Interviewer: The binder covers a largely helical patch of 5-carboxymethyl-2-hydroxymuconate delta-isomerase. It is a nanobody, numbered sequentially like the target rather than by an antibody scheme.

The target sequence is: MPHFITECTDNIRQQAQLPALFAQVSLLLAGSGLFPLGGIRSRAHWIDTWQMADGRHEYAFVHMTLKIGHGRTPDQLQPVMNDLFALIKTHFAPLMAERYLALSLAVEELPEVLNFKQNNVHALFRKD

The starting binder is: ELQLVESGGGLVQAGGSLTVSCAASGRVSRLLVTAWSRQAPGKERELVAGISSEGTIHYADTVKGRFTISRDNAKNTLYLQMNSLKPEDTAMYYCAALAYPASDPSAPVLYWGQGTQVTVSG

In silico complex, binder last:
Amino acid sequence: MPHFITECTDNIRQQAQLPALFAQVSLLLAGSGLFPLGGIRSRAHWIDTWQMADGRHEYAFVHMTLKIGHGRTPDQLQPVMNDLFALIKTHFAPLMAERYLALSLAVEELPEVLNFKQNNVHALFRKD
Amino acid sequence: ELQLVESGGGLVQAGGSLTVSCAASGRVSRLLVTAWSRQAPGKERELVAGISSEGTIHYADTVKGRFTISRDNAKNTLYLQMNSLKPEDTAMYYCAALAYPASDPSAPVLYWGQGTQVTVSG
Repeated sequence: MPHFITECTDNIRQQAQLPALFAQVSLLLAGSGLFPLGGIRSRAHWIDTWQMADGRHEYAFVHMTLKIGHGRTPDQLQPVMNDLFALIKTHFAPLMAERYLALSLAVEELPEVLNFKQNNVHALFRKD
Repeated sequence: ELQLVESGGGLVQAGGSLTVSCAASGRVSRLLVTAWSRQAPGKERELVAGISSEGTIHYADTVKGRFTISRDNAKNTLYLQMNSLKPEDTAMYYCAALAYPASDPSAPVLYWGQGTQVTVSG
């Protein structure tokens, strides 16, 4: 079920290399044992209109949201989310050294009720 | 730096078995995940199986019941035992590891091996 959503200023479209980030995110999340691989979905939303800070420099940002299903404890999540943000920082470190860049990650739990799903991809990765 | 070296690839008849190995050398601060991926000609690389540092295992549906991933921590070696091989299993098999390097324990890195070719005839 996890959705890894990136909202990116489009002035870094070429440099962000998001497909490489997404591959690593999938490996980390599936490897944690908390998230089935068939539920992991990553995407980019490119922003063509934005204002950041005073607007006087070529600022960029990547705001990331990980939306997850219910039923995991903070103790289970915190180590994996720490590793996720470390992975994100490492991925963007070269770009951060070259330009003004803001990175943020929010983790959101989807509700248990009023949450509807149908996914035939899971069968590709089930152990049975 | 962590280095991954695959071995054990080769030519095998359909229905046969083969085990590929991945020897890891070098130091890491913390290992997160080790995995096998494969890439057939003209296709995207696909995750075949993975095992976390805590021992959690995942398999692709196309290999479930036929392939077994295992890790020998004493030997720093990752294995993929492949049984009931089919021609569609023909691919270059890559070992991967996601880990914090010893040189920078705050910055996880994805490491790949050079690959080992598995060819299933028949």

What does that patch offer?

Designer: Target L27, L28, A30 and G31 form a nonpolar stretch, while A86, L87 and T90 lie near the acidic D83. All structures and binding effects here are computed, not measured. Each variant is compared with the parent sequence, meaning the best design so far.

Interviewer: True or false: the binder mutation Y59F would favor binding.

Designer: False; predicted binding is about the same, so Y59 stays. This CDR2 residue only grazes target L124 and F125, and phenylalanine adds just a brush with L37. The hydroxyl seems to contribute little.

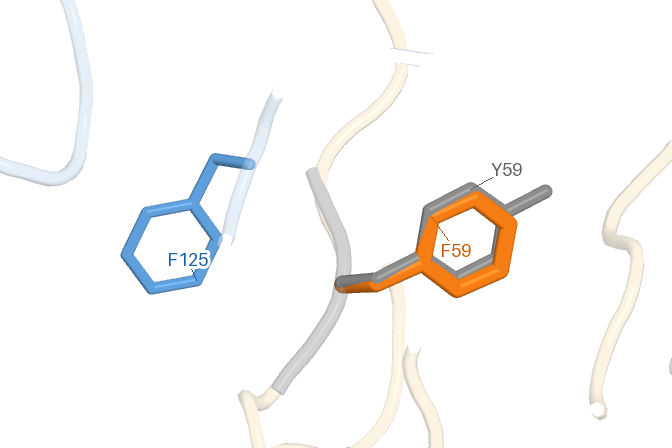
Y59F near target F125, with the old binder laid onto the new pose, the old side chain gray, the new one orange and the target blue. Dashes in these pictures mark polar contacts in a single prediction; only those that persist from model to model count as bonds in the text.

Interviewer: Is the L32T variant a stronger binder?

Designer: No, it's predicted to be far weaker. L32 in CDR1 rests against target D83, and with threonine no reliable binding arrangement emerges. A smaller, more polar side chain may support this loop poorly.

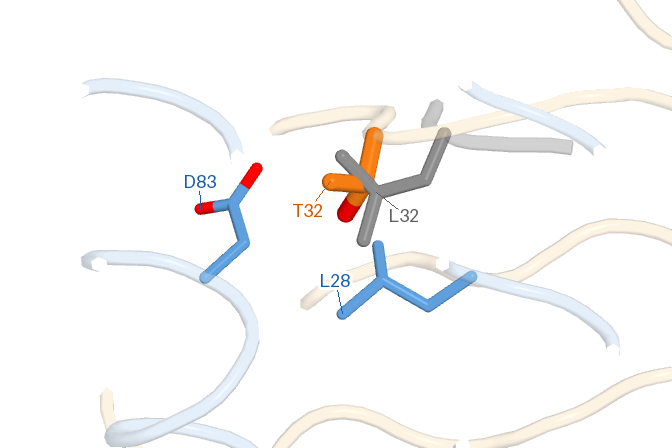
L32T with target L28 and D83.

Interviewer: Is H58F bad news for binding?

Designer: No, it's very good news: predicted binding improves greatly, and F58 enters the parent sequence. In CDR2, histidine lies against target A30 and hydrogen-bonds to its backbone. Phenylalanine gives up that bond but covers A30, G31 and L37, suggesting that broader nonpolar contact is worth more here.

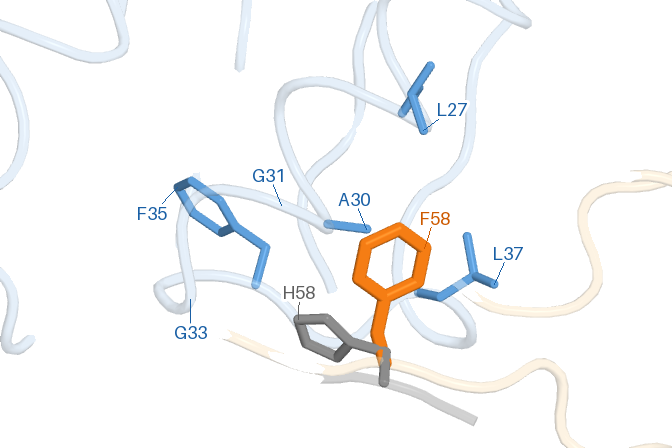
H58F with target L27, A30, G31, G33, F35 and L37.

Interviewer: Does the nanobody bind better with R30G?

Designer: No, far worse in the prediction. R30 in CDR1 forms a salt bridge with target D83, while glycine makes no lasting contact. Binder A107 also shifts from target T90 to A86. Losing the charge pair is the likely cost, though glycine may loosen the loop too.

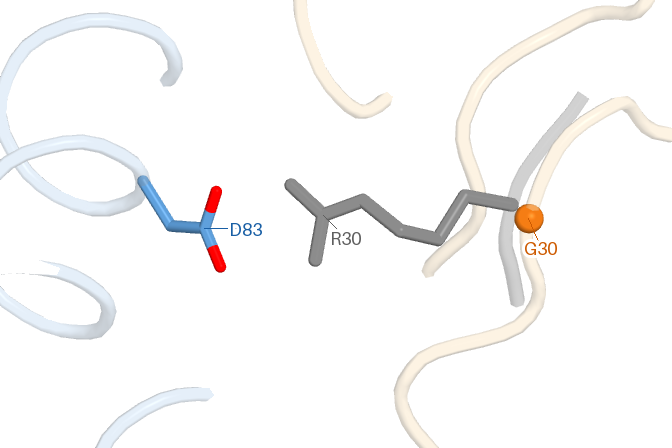
R30G with target D83.

Interviewer: Does Y100V reduce affinity?

Designer: Yes, it sharply reduces predicted affinity. Y100 in CDR3 leans on target D83 and hydrogen-bonds to it. Valine, shorter and without a hydroxyl, does neither, and binder A107 again trades target T90 for A86. D83 appears to need both its binder partners, R30 and Y100.

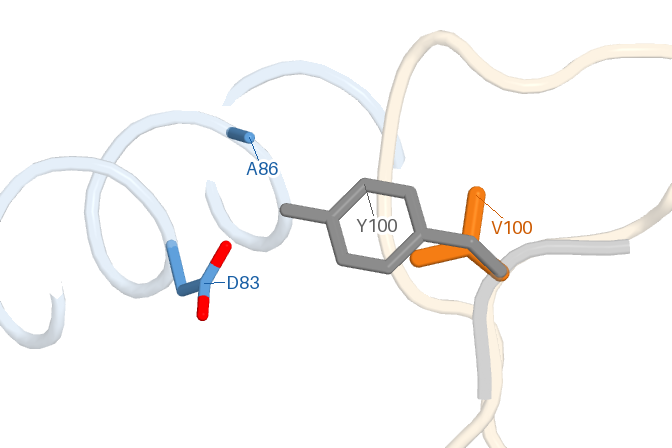
Y100V with target D83 and A86.

Interviewer: True or false: A35W would favor binding.

Designer: False; it's expected to disfavor binding strongly. A35 in CDR1 only just reaches target L27. Tryptophan presses against it, and binder F58 and D61 gain contacts with target L27 and L124, respectively. However, binder L47 loses target L37, and binder A107 loses T90. The bulky ring may force the binder to sit differently.

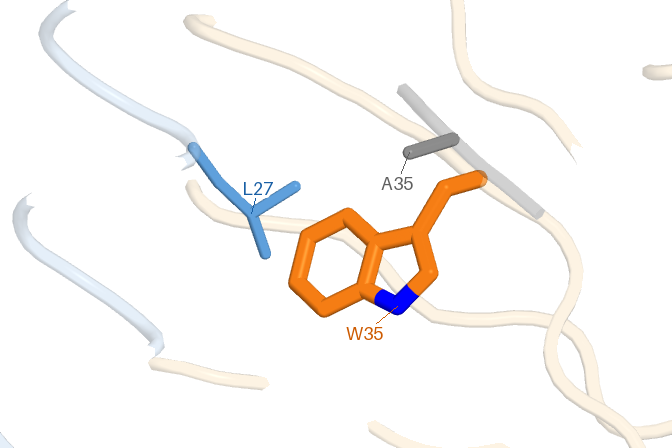
A35W with target L27.

Interviewer: Is the P108V variant a stronger binder?

Designer: Yes, it's predicted to be stronger, and V108 joins F58 in the parent sequence. This CDR3 position keeps its contacts with target A86 and L87 and adds a backbone hydrogen bond to T90. Valine has the backbone NH that proline lacks, which may explain the gain. Elsewhere, binder T56 meets target G31, and binder F58 exchanges target L37 for L27.

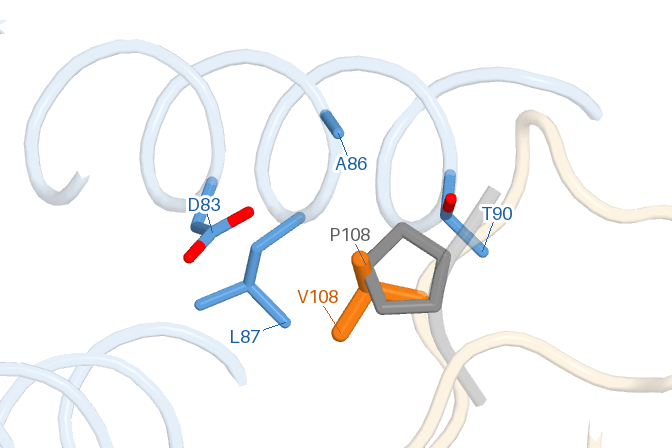
P108V with target D83, A86, L87 and T90.

Interviewer: Is T56N bad news for binding?

Designer: Neither good nor bad, as modelled, so T56 stays. Threonine in CDR2 sits against target G31. Asparagine instead meets G33 and hydrogen-bonds to the backbone of G31 and S32, while binder F58 regains target L37. The new bonds may only repay the cost of stripping water from those groups.

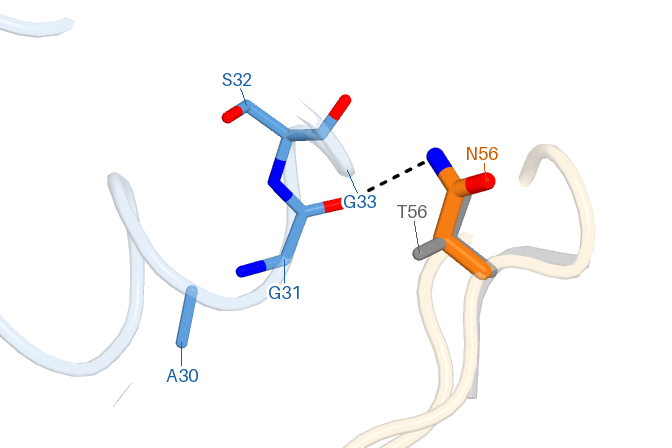
T56N with target A30, G31, S32 and G33.

Interviewer: Does the nanobody bind better with L32I?

Designer: No, predicted binding is about the same, and L32 stays. In this parent sequence, leucine only skims target L28 and D83, and isoleucine fits against both. Binder F58 moves from target L27 to L37, while target G31 loses its hydrogen bond with binder S52 and its contact with T56. Isoleucine branches like threonine, so threonine's problem is probably size or polarity.

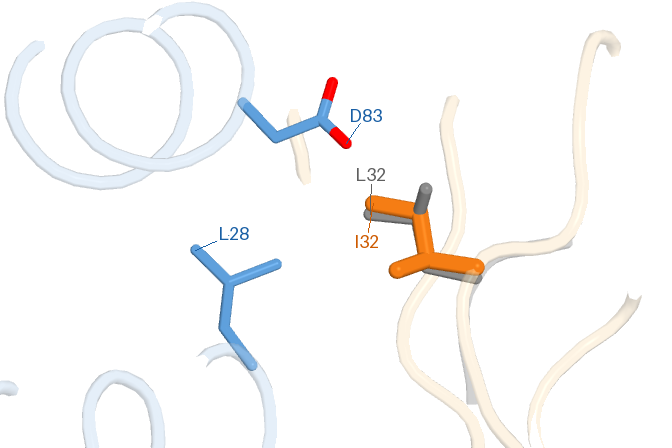
L32I with target L28 and D83.

Interviewer: Does V109L reduce affinity?

Designer: No, it leaves computed affinity about as it is, and V109 is retained. This CDR3 valine lightly touches target T90, and leucine is similarly marginal at Q24 and T90. Binder L98 gains contacts with target Q24 and L87, without evident benefit.

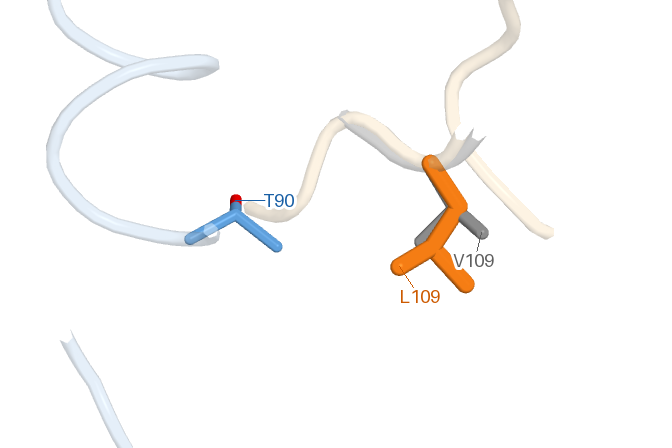
V109L with target T90.

Interviewer: True or false: V108N would favor binding.

Designer: False; it's predicted to disfavor binding heavily. Valine nestles against target A86 and L87 and bonds through its backbone to T90, whereas the asparagine variant cannot be placed with confidence. A polar amide probably suits those nonpolar neighbors poorly.

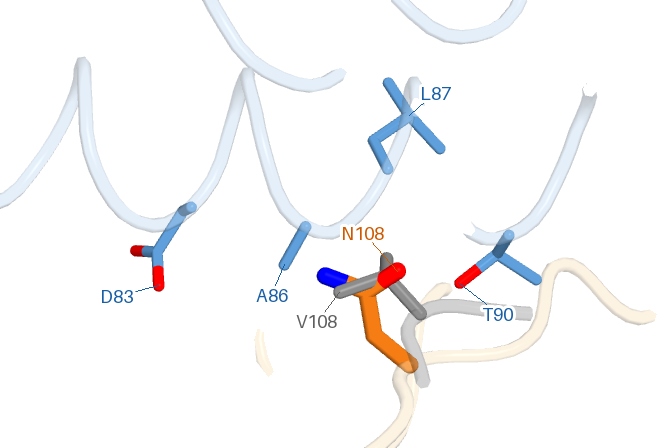
V108N laid onto the earlier design's pose, with target D83, A86, L87 and T90.

Interviewer: Is the A35S variant a stronger binder?

Designer: No, it's expected to bind about as well, so A35 stays. Both side chains make only glancing contact with target L27. Taken with the tryptophan result, this suggests that small size matters more here than polarity.

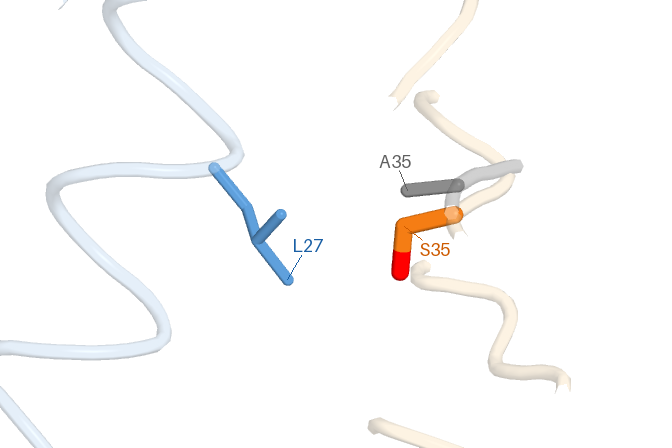
A35S with target L27.

Interviewer: Is V33M bad news for binding?

Designer: Yes, predicted binding is worse. V33 in CDR1 sits against target L27. Methionine keeps that contact and reaches G31, but binder T56 loses its own contact there. The longer, more flexible chain may crowd the site.

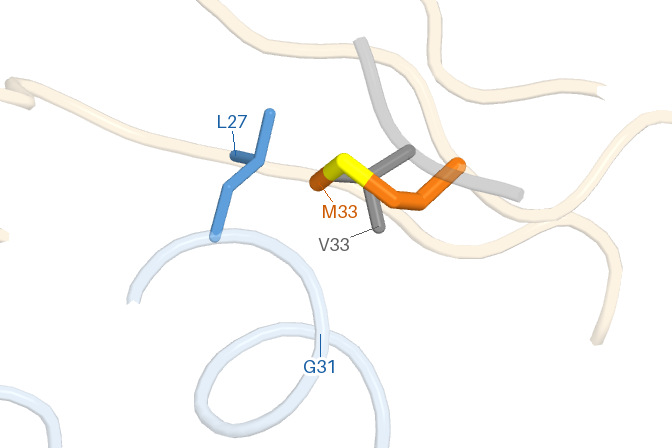
V33M with target L27 and G31.

Interviewer: Does the nanobody bind better with V33Y?

Designer: No, it's modelled as far worse. Valine fits against target L27, but tyrosine yields no trustworthy complex from which to read contacts. Together with methionine, it suggests there is room only for a compact side chain.

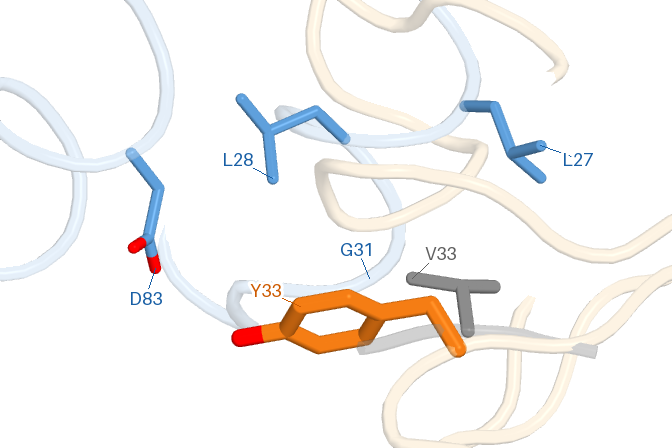
V33Y laid onto the earlier design's pose, with target L27, L28, G31 and D83.

Interviewer: Does S29A reduce affinity?

Designer: Yes, it reduces predicted affinity, so S29 stays. Neither residue at this CDR1 position touches the target consistently, and the contacts don't explain the loss. Serine might help shape the loop that presents R30.

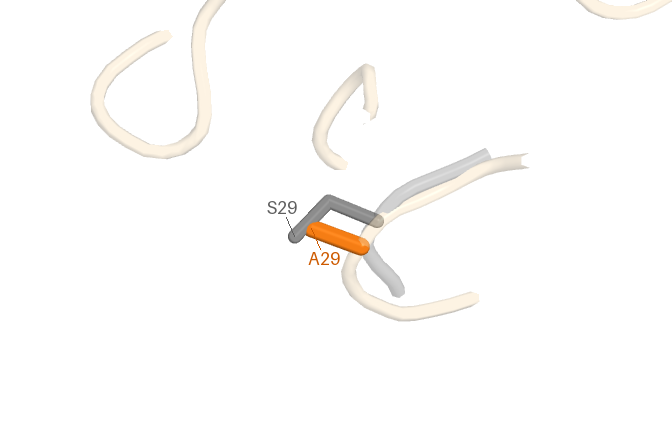
S29A, with no target residue close enough to be drawn.

Interviewer: Which design ranks best overall?

Designer: The H58F/P108V variant, which is predicted to bind far better than the start and has a confidently modelled interface.

Its sequence is: ELQLVESGGGLVQAGGSLTVSCAASGRVSRLLVTAWSRQAPGKERELVAGISSEGTIFYADTVKGRFTISRDNAKNTLYLQMNSLKPEDTAMYYCAALAYPASDPSAVVLYWGQGTQVTVSG

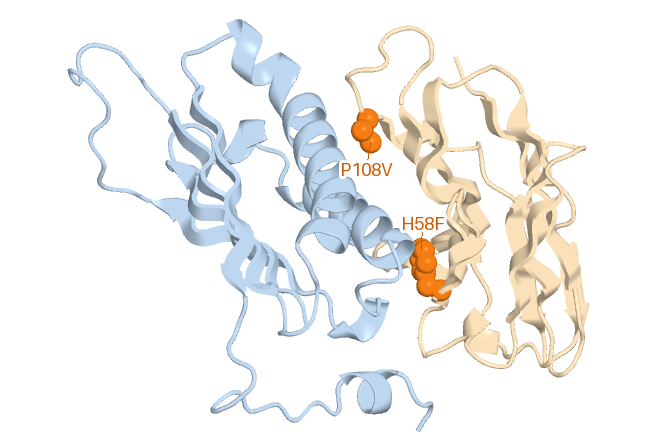
The whole final complex, with the target pale blue, the binder pale orange and the H58F/P108V side chains as orange spheres.

Interviewer: What does this target want from a binder?

Designer: The predictions favor nonpolar coverage of its helices, combined with polar partners for its D83. On the binder, that means phenylalanine at 58 over target L27, A30 and G31, and valine at 108 against target A86 and L87, with its backbone bonded to T90. Binder R30 supplies the salt bridge to D83, and Y100 the hydrogen bond.

Around those positions, the predictions favor a sizeable aliphatic residue such as leucine or isoleucine at binder position 32, compact valine at 33, small alanine or serine at 35, and serine at 29. The mutations at 56, 59 and 109 make little difference. What they disfavor is bulk at 33 or 35, small polar residues at 32 or 108, and removing either the salt bridge or the hydrogen bond to target D83.